The target here is a DNA-binding domain of the excisionase family, from a Bacillota bacterium, and the binder is an 82-residue helical miniprotein. Both chains are numbered from their first residue.

Target sequence: MNNKLICFLKELEYIKEYIPPEAFNDLVRKATALAEKDDRLLIASEAAKRLGVSRTTIWRWSKNQLLNFYQLPGGQIRIRESDLEDFIEKHRLISIFTDNGQQNPRQLLI

Starting binder: GPEVFRLARRILRLFKDEPEDFFLVAVSIAFELIIIYFKVHPPHVPDEEIEELMDVLRDRVDDDELRRIERSFRERLRRAQQ

The complexes are computer models, and each judgement about binding is computed from those models, not measured at the bench.

The starting design lies against the target mainly through its first two helices. In helix 1, Val4, Leu7, Ile11, Leu14 and Phe15 of the binder form a greasy stripe over target residues Cys7, Phe8, Ile15 and Leu34, while binder Arg10 pairs with target Glu11. In the loop that follows, binder Asp17 and Glu18 both pair with target Lys4. Helix 2 carries the longest row of contacts: Asp21 with target Arg78, Val25 on target Leu34 and Tyr70, Glu32 with target Lys30, and Leu33, Ile36 and Tyr37 among target Ile15, Tyr18, Ile19, Ala23 and Leu27. Val40 and His41 finish the row near target Tyr18 and Pro20. Helix 4 adds only Ile69, on target Pro73.

The first candidate carries Ser72His, in helix 4. With the starting design as the baseline, Ser72His is predicted to keep affinity for the target about where it was. Ser72 makes only a faint contact with target Pro73; His72 rests on target Gly74 instead. Elsewhere, binder Ile11 gains target Glu11 and binder Tyr37 loses target Ile19. A larger side chain at the rim has swapped one small contact for another, which may be why little changes. The mutation is not carried forward.

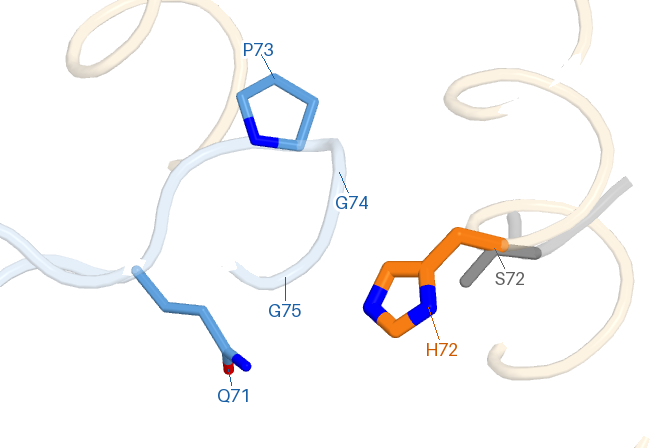
Close-up of Ser72His, with the old side chain in gray, the new one in orange, and target residues Gln71, Pro73, Gly74 and Gly75 in blue. Only one of the repeated predictions is pictured each time, with dashes for its possible hydrogen bonds; the text goes by what most predictions agree on, which may be fewer bonds.

The next candidate is Phe22Gln, near the start of helix 2. If Phe22Gln is introduced, the predicted verdict for binding is an improvement. Phe22 sits on target Leu34 and Leu41, and Gln22 touches the same two residues. Nearby, binder Ile11 gains target Glu11 and binder Phe15 gains target Lys4, while Tyr37 loses target Ile19. These contacts show that the aromatic ring can be spared here, but they don't fully explain the gain. Gln22 is carried forward.

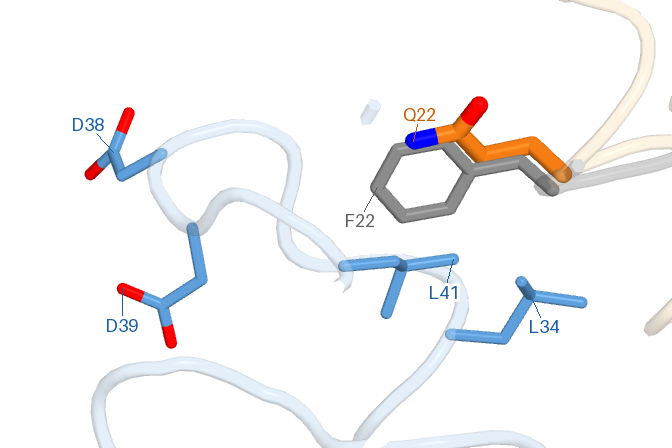
Close-up of Phe22Gln beside target residues Leu34, Asp38, Asp39 and Leu41.

Val25Ile comes next, one helical turn further along helix 2. The binder bearing Val25Ile is expected to stick to the target better than the best design so far. Val25 lies on target Leu34 and Tyr70; Ile25 keeps both and reaches target Leu72 as well. The likely reason is simple: a slightly larger greasy side chain covers more of a greasy patch. Ile25 joins Gln22 in the best design so far.

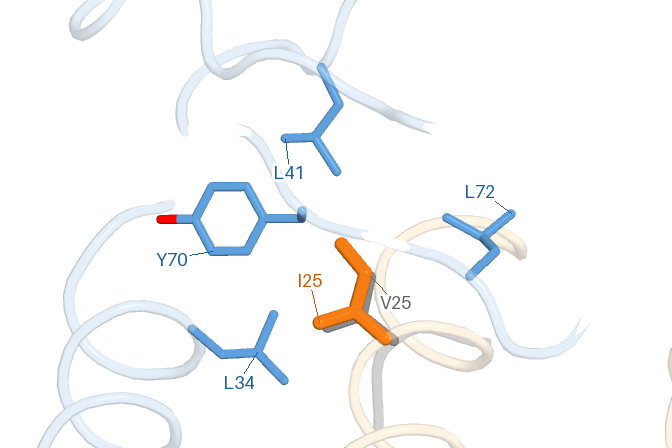
Close-up of Val25Ile beside target residues Leu34, Leu41, Tyr70 and Leu72.

The next candidate is His41Asn, in the loop after helix 2. If His41Asn were made, binding to the target would probably be compromised, according to the prediction. The side chain of His41 hydrogen-bonds to the backbone of target Tyr18 and also lies against that residue. Asn41 keeps the hydrogen bond but loses the packing, plausibly because it has no ring to offer the tyrosine. Three more distant contacts, from binder Phe15, Ile29 and Ile36, fade too. His41 stays.

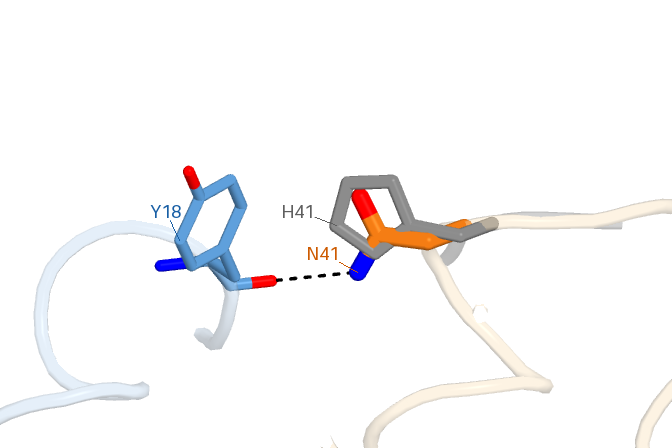
Close-up of His41Asn beside target residue Tyr18.

Glu32Trp changes the middle of helix 2. When Glu32Trp is introduced into the best design so far, predicted binding to the target is greatly weakened. Glu32 forms a salt bridge with target Lys30 and touches target Leu27, although target Asp26, of like charge, is close by. With Trp32 the model no longer settles on one arrangement, so the new contacts can't be read. An uncharged side chain can't pair with the lysine, which may be part of the cost. Glu32 stays.

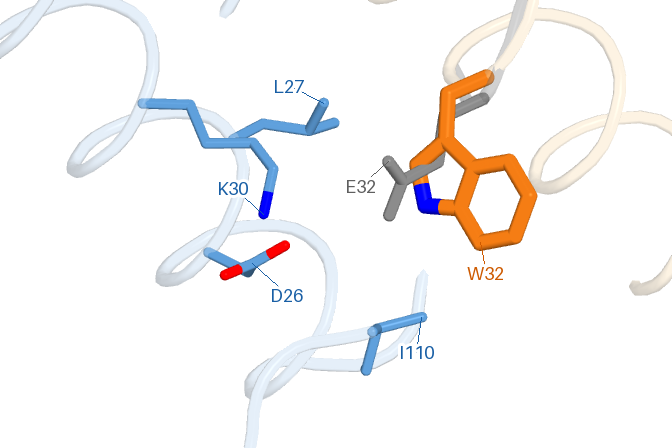
Close-up of Glu32Trp beside target residues Asp26, Leu27, Lys30 and Ile110.

Tyr37Leu lies near the end of helix 2. With the best design so far as the baseline, Tyr37Leu is predicted to lower affinity for the target by a large margin. Tyr37 packs against target Ile15 and Tyr18; Leu37 gives up both and touches target Ile19. Contacts from binder Arg10, Leu14 and Ile29 are lost as well. The smaller leucine, lacking an aromatic ring, probably can't span the same surface. Tyr37 stays.

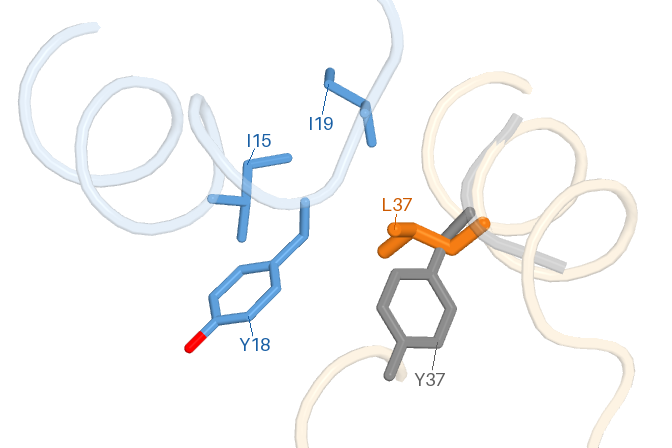
Close-up of Tyr37Leu beside target residues Ile15, Tyr18 and Ile19.

Ile11Thr falls in the middle of helix 1. If Ile11Thr is introduced, the predicted verdict for binding is a severe impairment. Ile11 touches target Phe8 and Glu11, whereas Thr11 keeps only Phe8. Its neighbors slip as well: binder Arg10 no longer packs against target Glu11, and binder Leu14 loses target Cys7 and Phe8. Threonine is smaller and more polar, a poor exchange beside a phenylalanine. Ile11 stays.

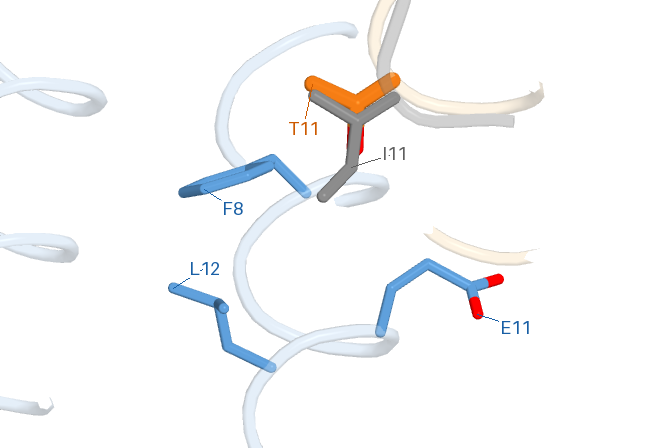
Close-up of Ile11Thr beside target residues Phe8, Glu11 and Leu12.

Glu32Ala returns to the middle of helix 2. The binder bearing Glu32Ala is expected to stick to the target far worse than the best design so far. Glu32 has the same partners as before, target Lys30 and Leu27, and again the altered model gives no settled arrangement to inspect. Alanine is small where tryptophan is large, yet neither carries a charge, so losing the partner for Lys30 is an inference that fits both. Glu32 stays.

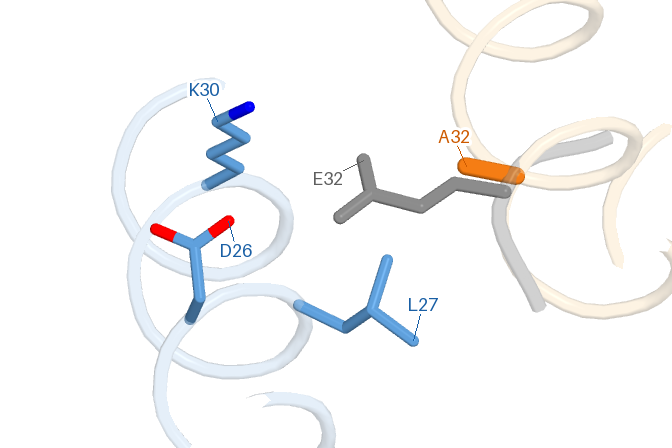
Close-up of Glu32Ala beside target residues Asp26, Leu27 and Lys30.

Leu33Phe sits next door in helix 2. If Leu33Phe were made, binding to the target would probably be badly compromised, the prediction says. Leu33 rests on target Ile15 and Leu27; Phe33 keeps these and adds target Leu12 and Ile19. Meanwhile binder Phe15 trades target Phe8 for Ala35, and Ile11 and Glu18 each lose a contact. More local contact doesn't mean better binding here, perhaps because the bulkier ring pushes its neighbors out of place. Leu33 stays.

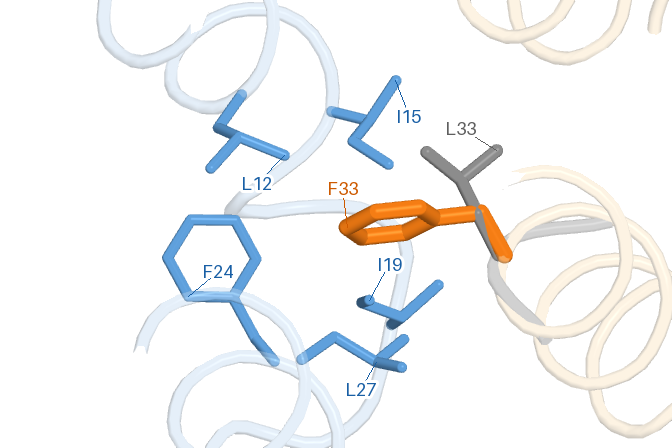
Close-up of Leu33Phe beside target residues Leu12, Ile15, Ile19, Phe24 and Leu27.

Val40Ala is at the far end of helix 2. When Val40Ala is introduced into the best design so far, predicted binding to the target is greatly weakened. Val40 covers target Pro20, while Ala40 leaves it and only grazes target Tyr18. Binder Tyr37 also loses target Ile15. The shorter side chain probably leaves the proline uncovered. Val40 stays.

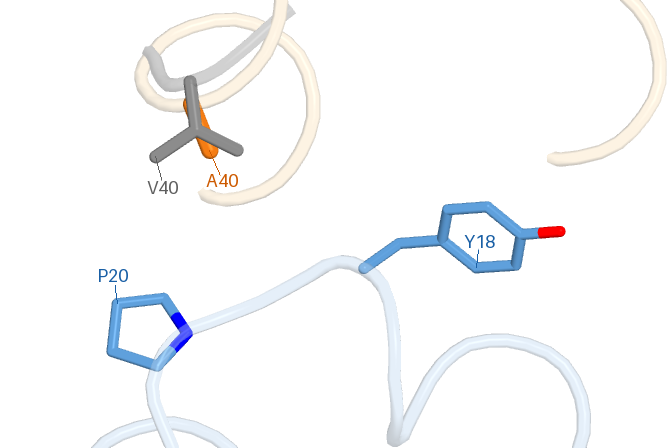
Close-up of Val40Ala beside target residues Tyr18 and Pro20.

The next candidate combines Leu14Phe + Ile29Val + Glu32Ala + Glu65Arg. With the best design so far as the baseline, this set is predicted to lower affinity for the target by a large margin. Leu14 touches target Cys7 and Phe8, Ile29 touches target Phe8, Lys30 and Leu34, and Glu65 barely reaches target Gln76. None of the new side chains has a dependable position in the model. Glu32Ala is heavily unfavorable on its own, so it may account for much of the loss, but the other three can't be judged separately. None is kept.

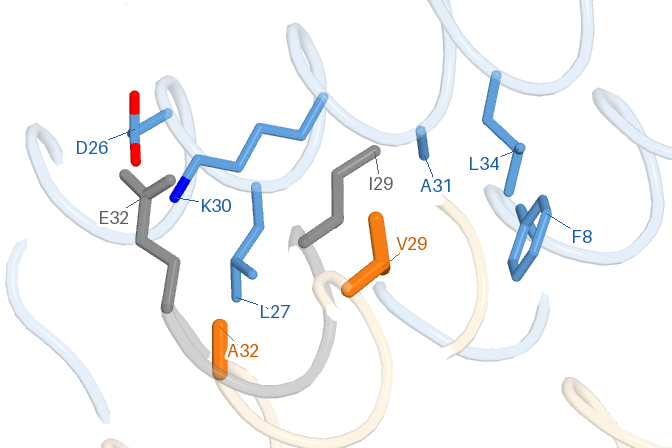
Close-up of Ile29Val and Glu32Ala beside target residues Phe8, Asp26, Leu27, Lys30, Ala31 and Leu34.

Another set follows: Leu7Val + Glu18Asp + Ile36Lys + Tyr37Lys. If these mutations are introduced together, the predicted verdict for binding is a severe impairment. Val7 keeps the contacts of Leu7 with target Glu11, Tyr14 and Ile15, and Asp18 keeps the salt bridge to target Lys4 but not the packing. Lys36 loses target Leu27, Lys37 loses target Ile15, and the hydrogen bond from His41 to target Tyr18 disappears. Two positive charges in a largely greasy region are a plausible cause, though the set doesn't isolate them. None is kept.

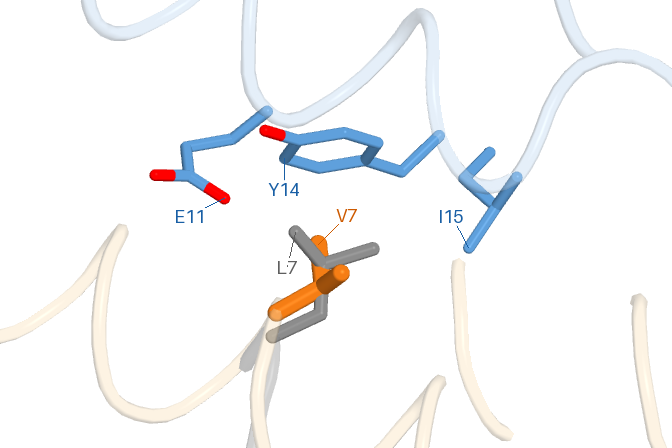
Close-up of Leu7Val beside target residues Glu11, Tyr14 and Ile15.

Leu14Trp + Asp21Val + Gln22Ser + Leu24Met spans both main helices. The binder bearing these four mutations is expected to stick to the target far worse than the best design so far. Before the change, Leu14 covers target Cys7 and Phe8, Asp21 pairs with target Arg78, Gln22 touches target Leu34 and Leu41, and Leu24 touches target Leu72 and Pro73. Afterward no reliable contacts can be read at any of the four positions. Valine can't replace the charge of Asp21, but the blame can't be divided. None is kept.

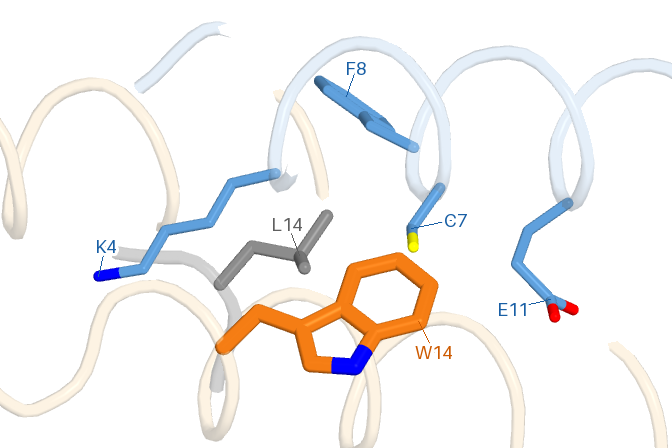
Close-up of Leu14Trp beside target residues Lys4, Cys7, Phe8 and Glu11.

Arg10Phe is in helix 1. If Arg10Phe were made, binding to the target would probably be compromised, the prediction says. Arg10 forms a salt bridge with target Glu11; Phe10 still touches Glu11 and adds target Cys7, but it has no charge to offer. Binder Ile11, Phe15 and Glu18 each lose a contact, while Leu14 and Tyr37 each gain one. Losing the charge pair is the likeliest reason. Arg10 stays.

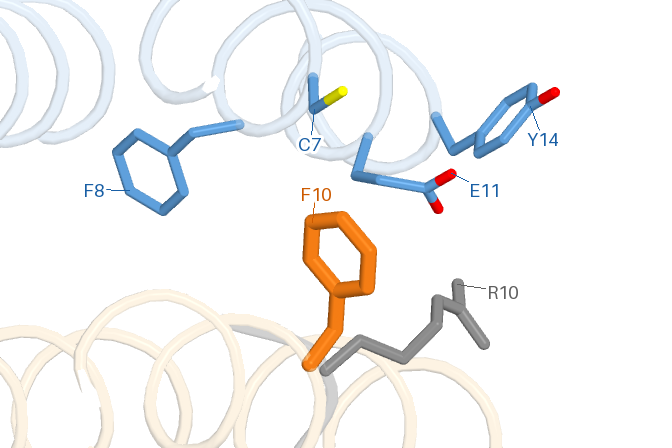
Close-up of Arg10Phe beside target residues Cys7, Phe8, Glu11 and Tyr14.

Next come Phe15Tyr + Ile25Val + Ile29Leu + Asp59Lys. When this set is introduced into the best design so far, predicted binding to the target is weakened. Tyr15 keeps the contacts of Phe15 with target Lys4, Phe8 and Leu34. Val25 loses target Leu72, which Ile25 had reached. Leu29 exchanges target Leu34 for Tyr70, and position 59, in helix 3, has no steady contact either way. The return to valine fits the earlier gain from isoleucine, but the set can't prove it is the cause. None is kept.

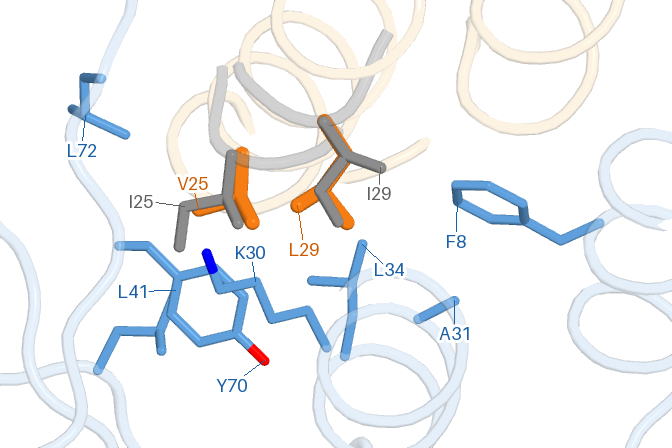
Close-up of Ile25Val and Ile29Leu beside target residues Phe8, Lys30, Ala31, Leu34, Leu41, Tyr70 and Leu72.

Asp21Thr is at the start of helix 2. With the best design so far as the baseline, Asp21Thr is predicted to lower affinity for the target. Asp21 forms a salt bridge with target Arg78; Thr21 leaves that arginine and touches target Leu41. Binder Val4 and Ile25 each gain a contact, and Ile29 loses target Leu34. An uncharged threonine probably can't make up for the lost acid. Asp21 stays.

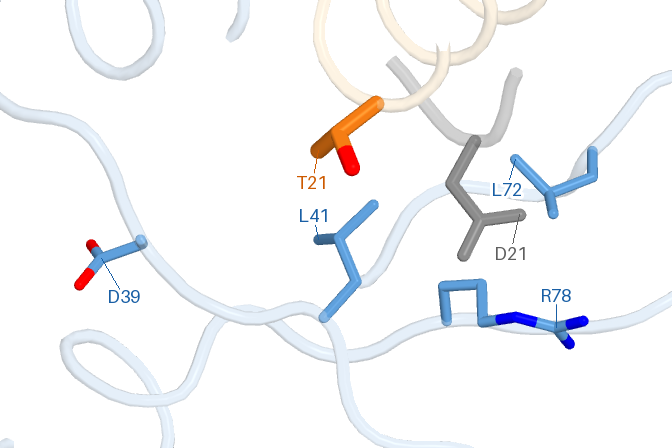
Close-up of Asp21Thr beside target residues Asp39, Leu41, Leu72 and Arg78.

Ile29Ala tests the center of helix 2 alone. If Ile29Ala is introduced, the predicted verdict for binding is a severe impairment. Ile29 fills the space among target Phe8, Lys30 and Leu34, while the model with Ala29 has no settled arrangement. Alanine is probably too small to cover that surface. Ile29 stays.

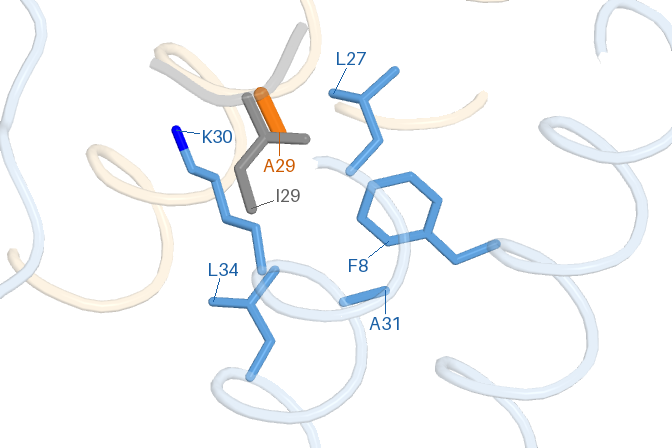
Close-up of Ile29Ala beside target residues Phe8, Leu27, Lys30, Ala31 and Leu34.

The last candidate joins Leu7Ile + His41Asn + Ile69Ser + Ser72His. The binder bearing these four mutations is expected to stick to the target better than the best design so far. Ile7 keeps target Glu11 and Tyr14 but loses Ile15. Asn41 keeps its hydrogen bond to the backbone of target Tyr18, and Ser69 still touches target Pro73. His72 now hydrogen-bonds to the backbone of Pro73 and packs against target Gly74 and Gly75. Binder Phe15 and Glu18 both gain target Met1. Asp21 gives up target Arg78 and instead hydrogen-bonds to the backbone of target Leu41. The new polar contact at His72 may help, but no single mutation can take the credit, especially as His41Asn alone is unfavorable and Ser72His alone is neutral. All four are carried forward.

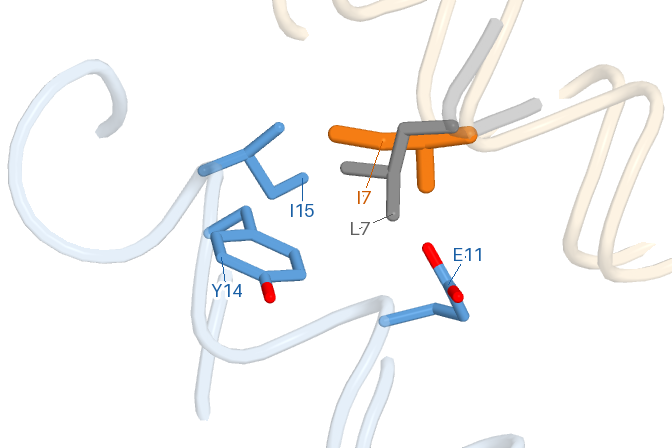
Close-up of Leu7Ile beside target residues Glu11, Tyr14 and Ile15.

This last candidate is the overall best, with predicted binding far better than that of the starting design. It carries Leu7Ile, Phe22Gln, Val25Ile, His41Asn, Ile69Ser and Ser72His.

Final binder: GPEVFRIARRILRLFKDEPEDQFLIAVSIAFELIIIYFKVNPPHVPDEEIEELMDVLRDRVDDDELRRSERHFRERLRRAQQ

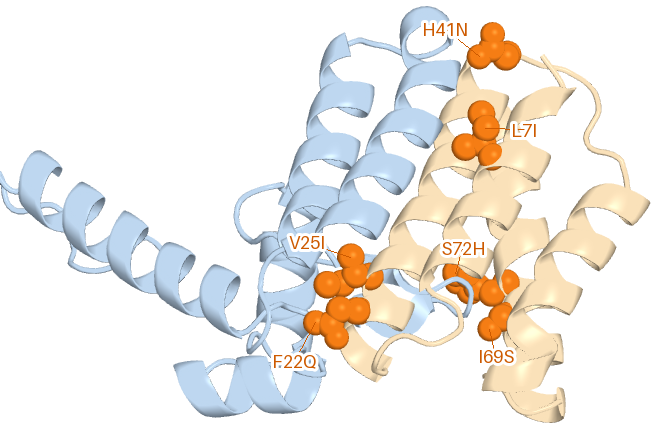
The whole final complex, with the target in pale blue, the binder in pale orange, and the side chains that differ from the starting design as orange spheres.

Taken together, the predictions favor a binder that lays two helices along the target's greasy surface and places a few charges at fixed points. In helix 1, position 11 favors isoleucine over threonine, against target Phe8, and position 10 favors arginine, opposite target Glu11. Leucine at 14 is the safe choice, since phenylalanine and tryptophan appear only in sets that fare badly.

In helix 2, position 25 favors isoleucine, and position 29 needs more bulk than alanine; valine and leucine there remain unresolved. Position 33 favors leucine over the larger phenylalanine, position 37 tyrosine over leucine, and position 40 valine over alanine. Position 32 favors glutamate, near target Lys30, over either a small or a large uncharged residue. Position 21 favors aspartate over threonine, whether it meets target Arg78 or the backbone of target Leu41. Position 22 accepts glutamine in place of phenylalanine with a predicted gain.

At the rim, histidine at 72 can reach the loop around target Pro73, but its benefit appears only alongside other mutations. Asparagine at 41 likewise depends on its company. The things to avoid are trimming the greasy contacts, removing the charges that face target Glu11 and Lys30, and forcing a larger ring into a place that is already filled. Lysines at 36 and 37 are also a doubtful choice, though they were only seen together with other changes.